Interviewer: The target is a YozE family protein from Mesorhizobium: MTFNEFITSRRVVDNPYGDFIKQAQGDQCFPAIENWEQIVEYIRDRRLRRGATAAALTVWRHYLSKTRLN

The starting design is an antibody Fv, with a heavy chain (HC) and a light chain (LC): VH: EVQLQQSGAELVRPGALVKLSCKASGFDFTYTDSHWVKQRPEQGLELIGWINGYDGNTIYDPKFQDKASITADTSSNTAYLQLSSLTSEDTAVYYCARPGWTLKVYWGQGTTLTVSS VL: DIKMTQSPSSMSASLGESVTITCKASRDISNVLSWYQQKPWKSPKTLIYYASNLADGVPSRFSGSGSGQDYSLTISSLESDDTATYYCLQIVGLPWTFGSGTKLELK

Co-folded model of the target and the binder:
């Protein structure tokens, strides 16, 4: 499962985690993400608000947890 | 004020079972991971495992696979660590740790477990 | 797993000196690294998070630096209260991984 597939399948909850999911799902040009460095670049390139990095890190770790189980 | 409040110290006999708790308050930790960390006297920090706050998925370090069981109650914002078949090797301080909605990790005060005959 | 190589394992220093502790990650962790101080019988205390951000209530004589795979904690103007064990931690990957610790003693 890719990170982009994981993002597409997430429900948007009303918290910082969900804010990042909504941003990513709504971005028609969301890049292929394979590592954390690329998420940092995405945040910079889209000039996302303060707190976006912490929200994205929570989403990223959830993805890693999911993929470690197979 | 952010707090991770852990349950009190335990003195137990070998072979017993114990369940430790860690309640988070003062911040919304929904969907963050709850981690459990072991520290034996004069030793470093060892990750036991974690539970994902979004889907309840648990992952354990292989050396704790048959020792530890991690659960959570999201409605009370509380994580649990159950340790079974206790031996003197389980005598340690046990910490919970959780990332918040910041880049910072929050630590509980620790729970001392003493296993003695 | 991301390996964290922390050095030195122990050191002695005098009051007023500056010391530097290092952690090297086995791969790029993009500044998602924290430094902790731990005293006997106490939980770890956050000093630095995201490589260089000073935690609230921590004296400015503590500073963090680095990027990519290489990170440092510098403690300037050492005080006797700085006798402790120091750890780095990366949280970008799962599992979390700690450095092995640096035990600092004042002469």
């Amino acid at each position: 499962m890719t990170f982009n597939e994981f993002i597409t399948s997430r429900r948007v909850v009303d918290n910082p985690y969900g804010d990042f999911i909504k941003q990513a799902q709504g971005d028609q040009c969301f890049p292929a993400i394979e590592n954390w460095e690329q998420i940092v670049e995405y945040i910079r390139d889209r000039r996302l608000r303060r707190g976006a990095t912490a929200a994205a890190l929570t989403v990223w770790r959830h993805y890693l947890s999911k993929t470690r189980l197979n | 004020e952010v707090q991770l409040q852990q349950s009190g110290a335990e003195l137990v006999r070998p072979g017993a079972l114990v369940k430790l708790s860690c309640k988070a308050s003062g911040f919304d930790f929904t969907y963050t991971d709850s981690h459990w960390v072991k520290q034996r006297p004069e030793q470093g920090l060892e990750l036991i495992g974690w539970i994902n706050g979004y889907d309840g998925n648990t992952i354990y370090d292989p050396k704790f696979q048959d020792k530890a069981s991690i659960t959570a109650d999201t409605s009370s914002n509380t994580a649990y660590l159950q340790l079974s078949s206790l031996t003197s090797e389980d005598t340690a301080v046990y910490y919970c740790a959780r990332p918040g909605w910041t880049l910072k990790v929050y630590w509980g005060q620790g729970t001392t477990l003493t296993v003695s005959s | 797993d991301i390996k964290m190589t922390q050095s030195p394992s122990s050191m002695s220093a005098s009051l007023g000196e500056s010391v530097t502790i290092t952690c090297k990650a086995s791969r790029d962790i993009s500044n998602v690294l924290s430094w902790y101080q731990q005293k006997p019988w106490k939980s770890p205390k956050t000093l630095i998070y995201y490589a260089s951000n000073l935690a609230d209530g921590v004296p400015s004589r503590f500073s963090g630096s680095g990027s990519g795979q290489d990170y440092s904690l510098t403690i300037s103007s050492l005080e006797s209260d700085d006798t402790a064990t120091y750890y780095c931690l990366q949280i970008v990957g799962l599992p979390w991984t700690f450095g092995s610790g640096t035990k600092l003693e004042l002469k």

Where do they meet?

Designer: Mainly along the target's helix from Thr53 to Lys66, with Val13 to Tyr17 and Trp36 alongside. Numbering is sequential along each chain, and residues without HC or LC belong to the target. All structures and effects here come from computation, with no experimental measurement.

Interviewer: What do HC D55L in CDR-H2 and LC L94F in CDR-L3 do?

Designer: They are predicted to be neutral, so the start remains the working design. HC Leu55 packs on Lys66, giving up a salt bridge there and a hydrogen bond to His62. LC Phe94 trades Arg61 and Arg68 for Asn70. New hydrogen bonds from HC Asp33 and HC Asn52 may compensate.

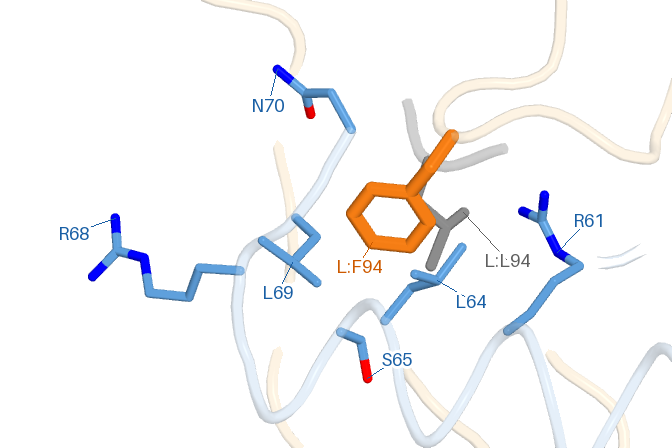
LC L94F near Arg61, Leu64 and Asn70, with the old side chain gray, the new orange and the target blue. Dashes in these pictures mark polar contacts in a single prediction; the discussion ignores those that don't recur across predictions.

Interviewer: And HC L103K, in CDR-H3?

Designer: It ranks far worse. The leucine rests on Thr53 and Ala54, whereas the lysine variant has no reliable modelled placement. That small, uncharged patch probably cannot accommodate a charge.

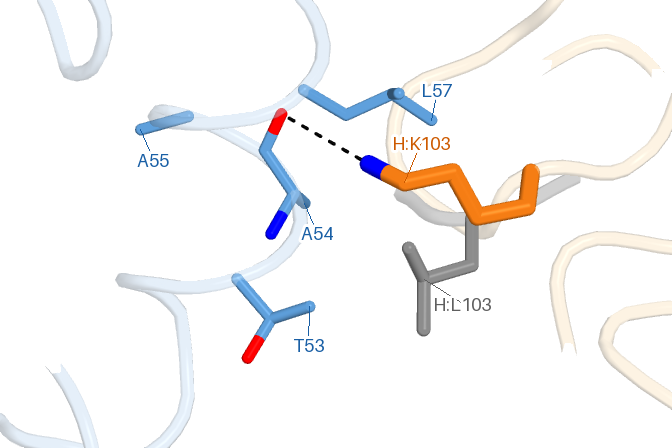
HC L103K beside Thr53, Ala54 and Leu57.

Interviewer: Next door, HC T102N?

Designer: The modelled interface improves, and this becomes the working design. Both side chains only graze Ala54, so the effect may be indirect: HC Trp101 shifts its packing from Asn15 to Ala55.

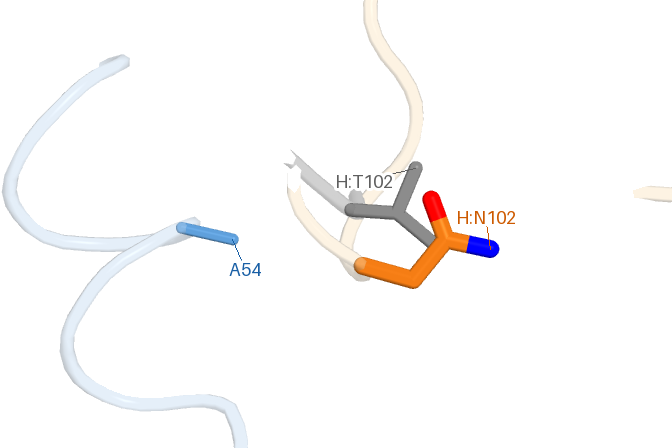
HC T102N beside Ala54.

Interviewer: How about HC N52R with HC Y54I, both in CDR-H2?

Designer: The pair is predicted to be strongly deleterious. Both positions still touch His62, and HC Arg52 hydrogen-bonds to Ser65, but the salt bridges from HC Asp33 to Arg61 and HC Asp55 to Lys66 disappear. A long, positive side chain may disturb that network.

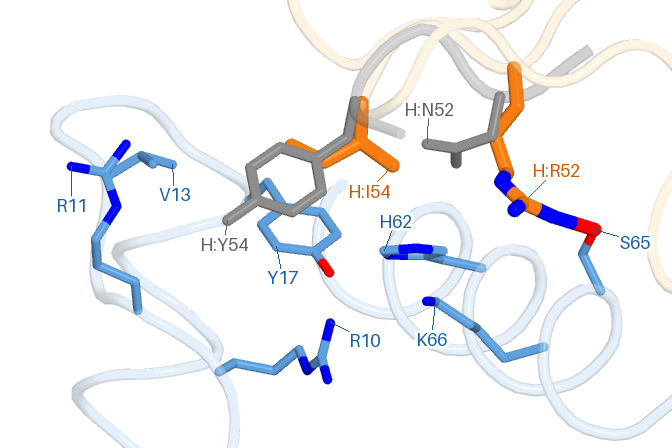
HC N52R and Y54I near Tyr17, His62 and Ser65.

Interviewer: HC Y31H and D33E in CDR-H1, plus HC G100V in CDR-H3?

Designer: Together they rank worse. HC His31 replaces the tyrosine's packing on Val13 and Asn15 with a hydrogen bond to Asn15. HC Glu33 keeps the Arg61 salt bridge, and HC 100 still just brushes Ala54. Lost aromatic packing is one possible cause.

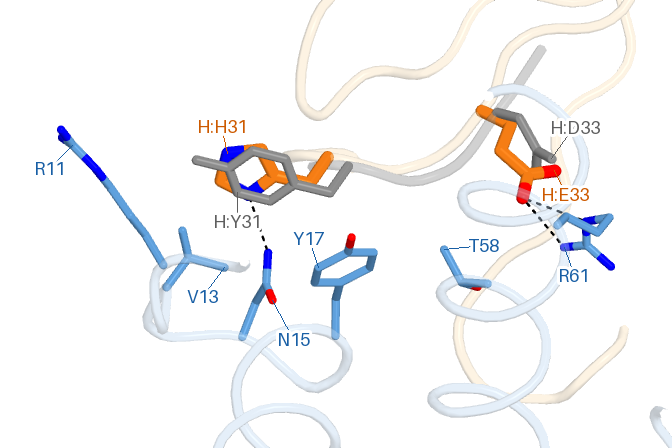
HC Y31H and D33E near Val13, Asn15 and Arg61.

Interviewer: What about HC T32S, in CDR-H1?

Designer: It is predicted to be neutral and is not kept. Either residue hardly reaches Thr58, so the methyl group seems dispensable.

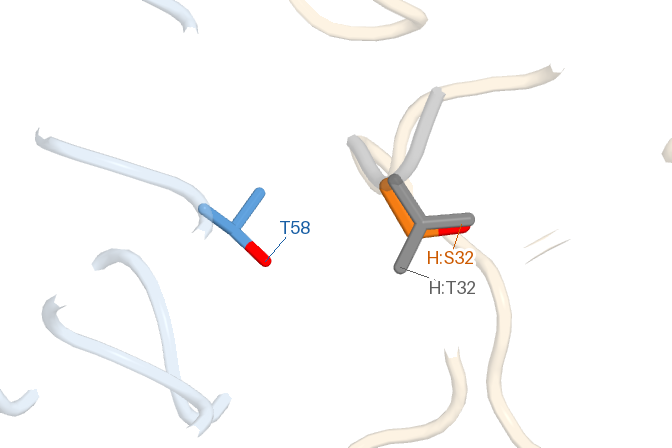
HC T32S near Thr58.

Interviewer: HC N102R with LC D28N, in CDR-L1?

Designer: The modelled interface deteriorates sharply. LC Asn28 turns a like-charge encounter with Glu37 into a hydrogen bond, but HC Arg102 creates another beside Arg50, and the salt bridges to Arg61 and Lys66 are lost. The new repulsion may outweigh the relief.

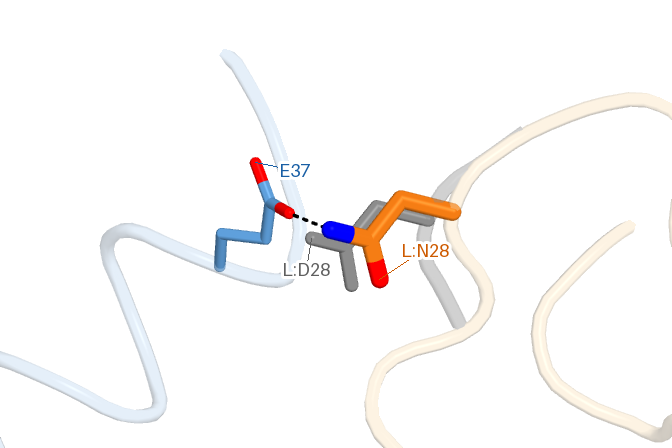
LC D28N beside Glu37.

Interviewer: And HC N52K alone?

Designer: It is predicted to impair binding severely. The asparagine lies against His62; with lysine, no convincing arrangement emerges. Like the arginine trial, this suggests that a long cation fits poorly near Arg61 and Lys66.

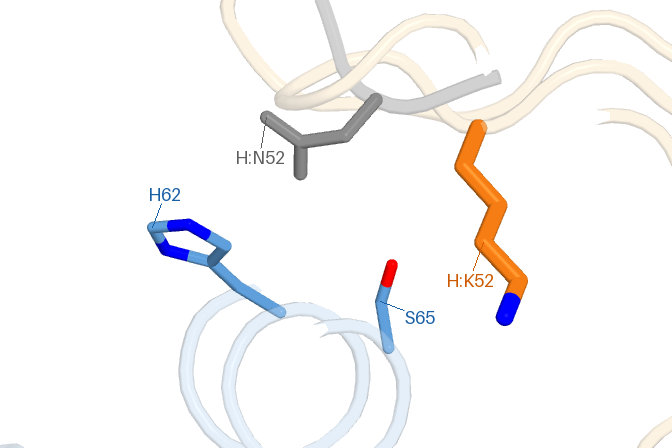
HC N52K near His62 and Ser65.

Interviewer: What of HC W101Y with LC V92I and L94K, across both CDR3 loops?

Designer: That trial ranks far worse, and the complex cannot be placed with confidence. HC Trp101 normally covers Pro16, Tyr17, Ala55 and Thr58, LC Val92 meets Trp36, and LC Leu94 meets Arg61 and Ser65. A smaller ring or a lysine near Arg61 could be responsible, but no mutation is isolated.

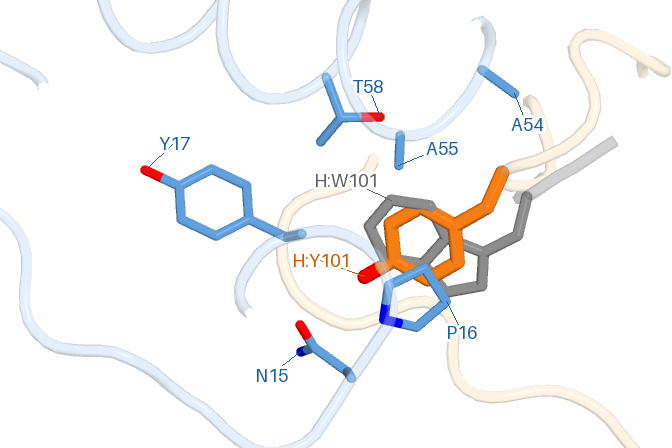
HC W101Y near Pro16, Tyr17 and Thr58.

Interviewer: LC L94I with its neighbour LC P95L?

Designer: These are predicted to be beneficial, and both enter the working design. LC Ile94 packs against Leu64, Arg68 and Asn70, and Arg61 gains hydrogen bonds from HC His35 and the backbone of LC 93 and 94. Neither residue at LC 95 holds a lasting contact, though removing proline may let the loop settle differently.

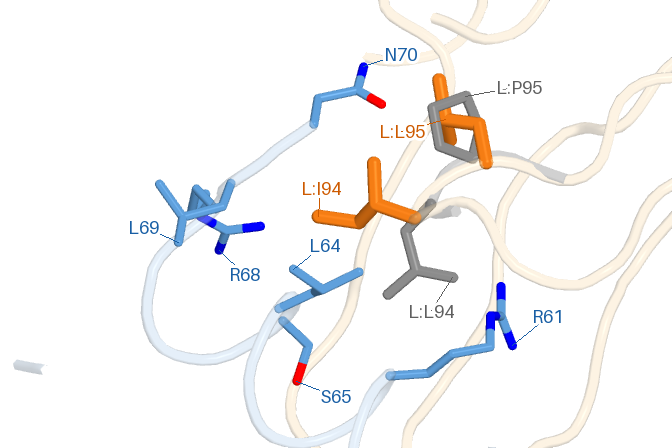
LC L94I and P95L near Arg61, Leu64 and Asn70.

Interviewer: HC Y31H and L103Y, with LC Y50T in CDR-L2?

Designer: The modelled interface deteriorates. HC His31 keeps Val13 and bonds to Asn15, and HC Tyr103 extends to Leu57. However, LC Thr50 loses the tyrosine's contact with Thr53, probably because it is too short.

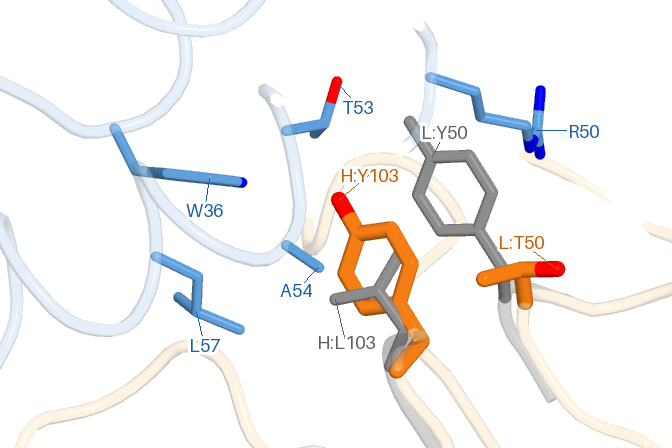
HC L103Y and LC Y50T near Thr53, Ala54 and Leu57.

Interviewer: HC D55S and T58P in CDR-H2, with LC R27K in CDR-L1?

Designer: They rank worse. HC Ser55 bonds to Ser65 but gives up His62 and the Lys66 salt bridge, while HC Tyr54 leaves Tyr17 and His62. The other two positions lose only glancing contacts, although proline could also distort the loop.

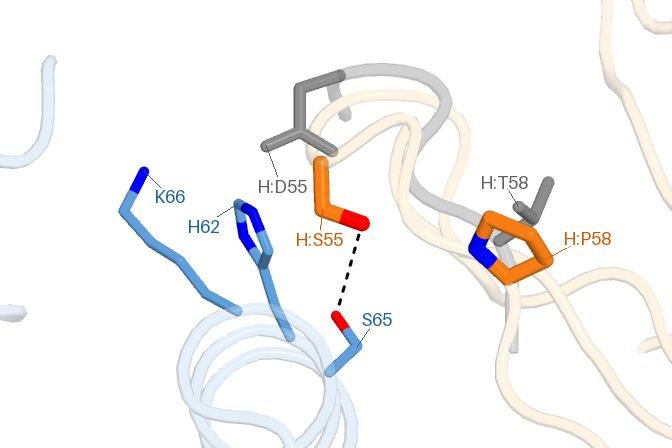
HC D55S and T58P near His62, Ser65 and Lys66.

Interviewer: How do HC Y31H, HC I59L in CDR-H2 and LC I94Y fare?

Designer: They are predicted to be deleterious. HC His31 again bonds to Asn15, and HC Leu59 preserves the Ser65 contact. LC Tyr94 loses Leu64 and the backbone bond to Arg61, perhaps because its ring is too bulky to sit as isoleucine does.

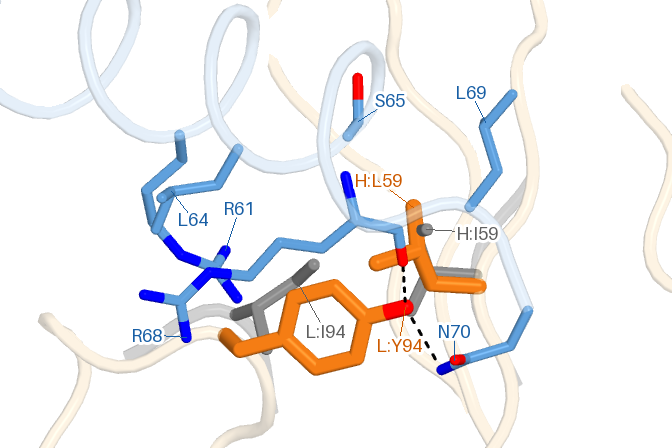
LC I94Y and HC I59L near Arg61, Leu64 and Ser65.

Interviewer: HC Y54W and W101F, with LC I94V?

Designer: The combination is predicted to impair binding. HC Phe101 keeps Pro16 and Tyr17 but, being smaller, misses Ala55 and Thr58. HC Trp54 loses Val13 and LC Val94 loses Asn70, so thinner packing is a plausible cause.

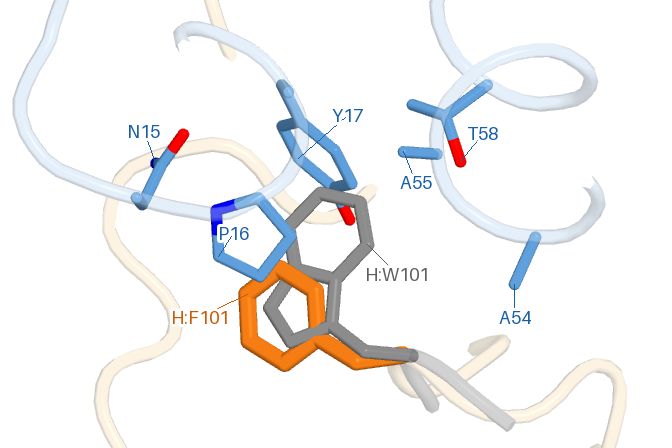
HC W101F near Pro16, Tyr17, Ala55 and Thr58.

Interviewer: And HC G100S with HC L103F?

Designer: The ranking is essentially unchanged, so neither is kept. HC Ser100, like glycine, skims Ala54. HC Phe103 retains Thr53 and Ala54 and adds Leu57, suggesting that this patch tolerates a larger hydrophobic side chain.

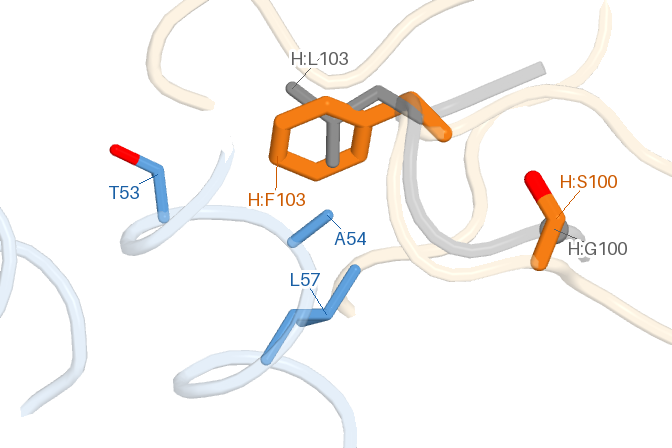
HC L103F and G100S near Thr53, Ala54 and Leu57.

Interviewer: What about HC T32S and D55E, with LC I94L?

Designer: These are predicted to improve binding and form the new working design. HC Glu55 gives up the aspartate's His62 contacts, but its longer side chain forms salt bridges with both Arg10 and Lys66. LC Leu94 keeps Arg61 and Leu64, exchanging Arg68 and Asn70 for Ser65. HC 32 stays clear of the target. The extra salt bridge is a likely contributor, though never tested alone.

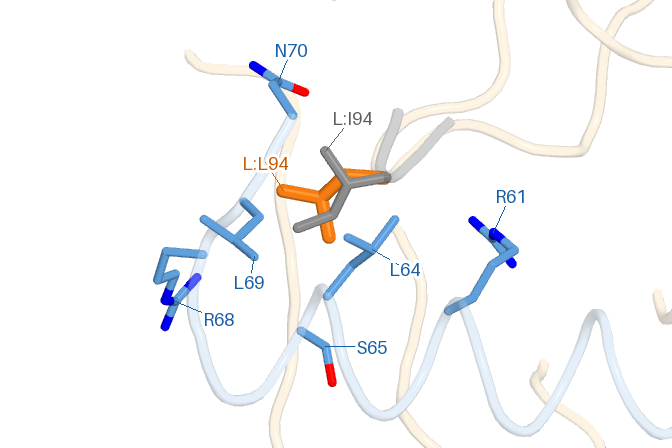
LC I94L near Arg61, Leu64 and Ser65.

Interviewer: HC D28Y in CDR-H1, with HC Y54W and I59Y?

Designer: The trial ranks worse. HC Trp54 keeps Tyr17 and gains His62, but loses the tyrosine's packing on Arg10 and Arg11 and its bond to the Arg11 backbone. HC Tyr59 loses Ser65 and Arg68, and HC Tyr28 loses faint contacts with Asp14 and Asn15. Larger rings apparently fit less closely here.

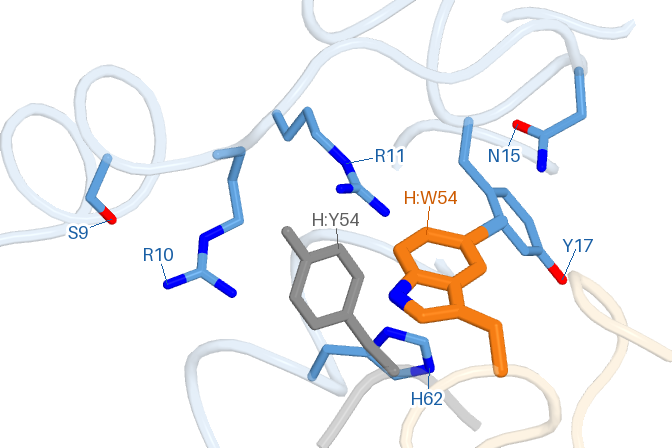
HC Y54W near Arg10, Arg11, Tyr17 and His62.

Interviewer: Which design is best overall?

Designer: The one carrying HC T32S, D55E and T102N and LC P95L, with LC 94 back at leucine. It ranks far better than the start, with a confidently predicted interface: VH: EVQLQQSGAELVRPGALVKLSCKASGFDFTYSDSHWVKQRPEQGLELIGWINGYEGNTIYDPKFQDKASITADTSSNTAYLQLSSLTSEDTAVYYCARPGWNLKVYWGQGTTLTVSS VL: DIKMTQSPSSMSASLGESVTITCKASRDISNVLSWYQQKPWKSPKTLIYYASNLADGVPSRFSGSGSGQDYSLTISSLESDDTATYYCLQIVGLLWTFGSGTKLELK

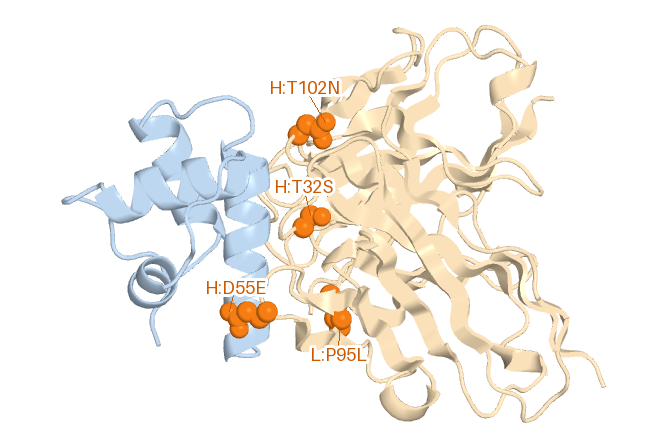
The final complex, with the target pale blue, the binder pale orange and side chains differing from the start as orange spheres.

Interviewer: So what does this target want from a binder?

Designer: The predictions favor acidic and polar groups facing its basic side: HC Asp33 and HC His35 at Arg61, HC Glu55 at Arg10 and Lys66, and HC Asn52 at His62 and Ser65. Around these they favor close packing: HC Trp101 across Pro16, Tyr17, Ala55 and Thr58, tyrosines at HC 31, HC 54 and LC 50, leucine or phenylalanine at HC 103, and aliphatic side chains at HC 59, LC 92 and LC 94. Asparagine is preferred at HC 102.

They disfavor positive charge at HC 52 and HC 103, and probably at HC 102 and LC 94. Smaller rings at HC 101, histidine at HC 31 and tryptophan at HC 54 also look unpromising, though each appears only alongside other mutations.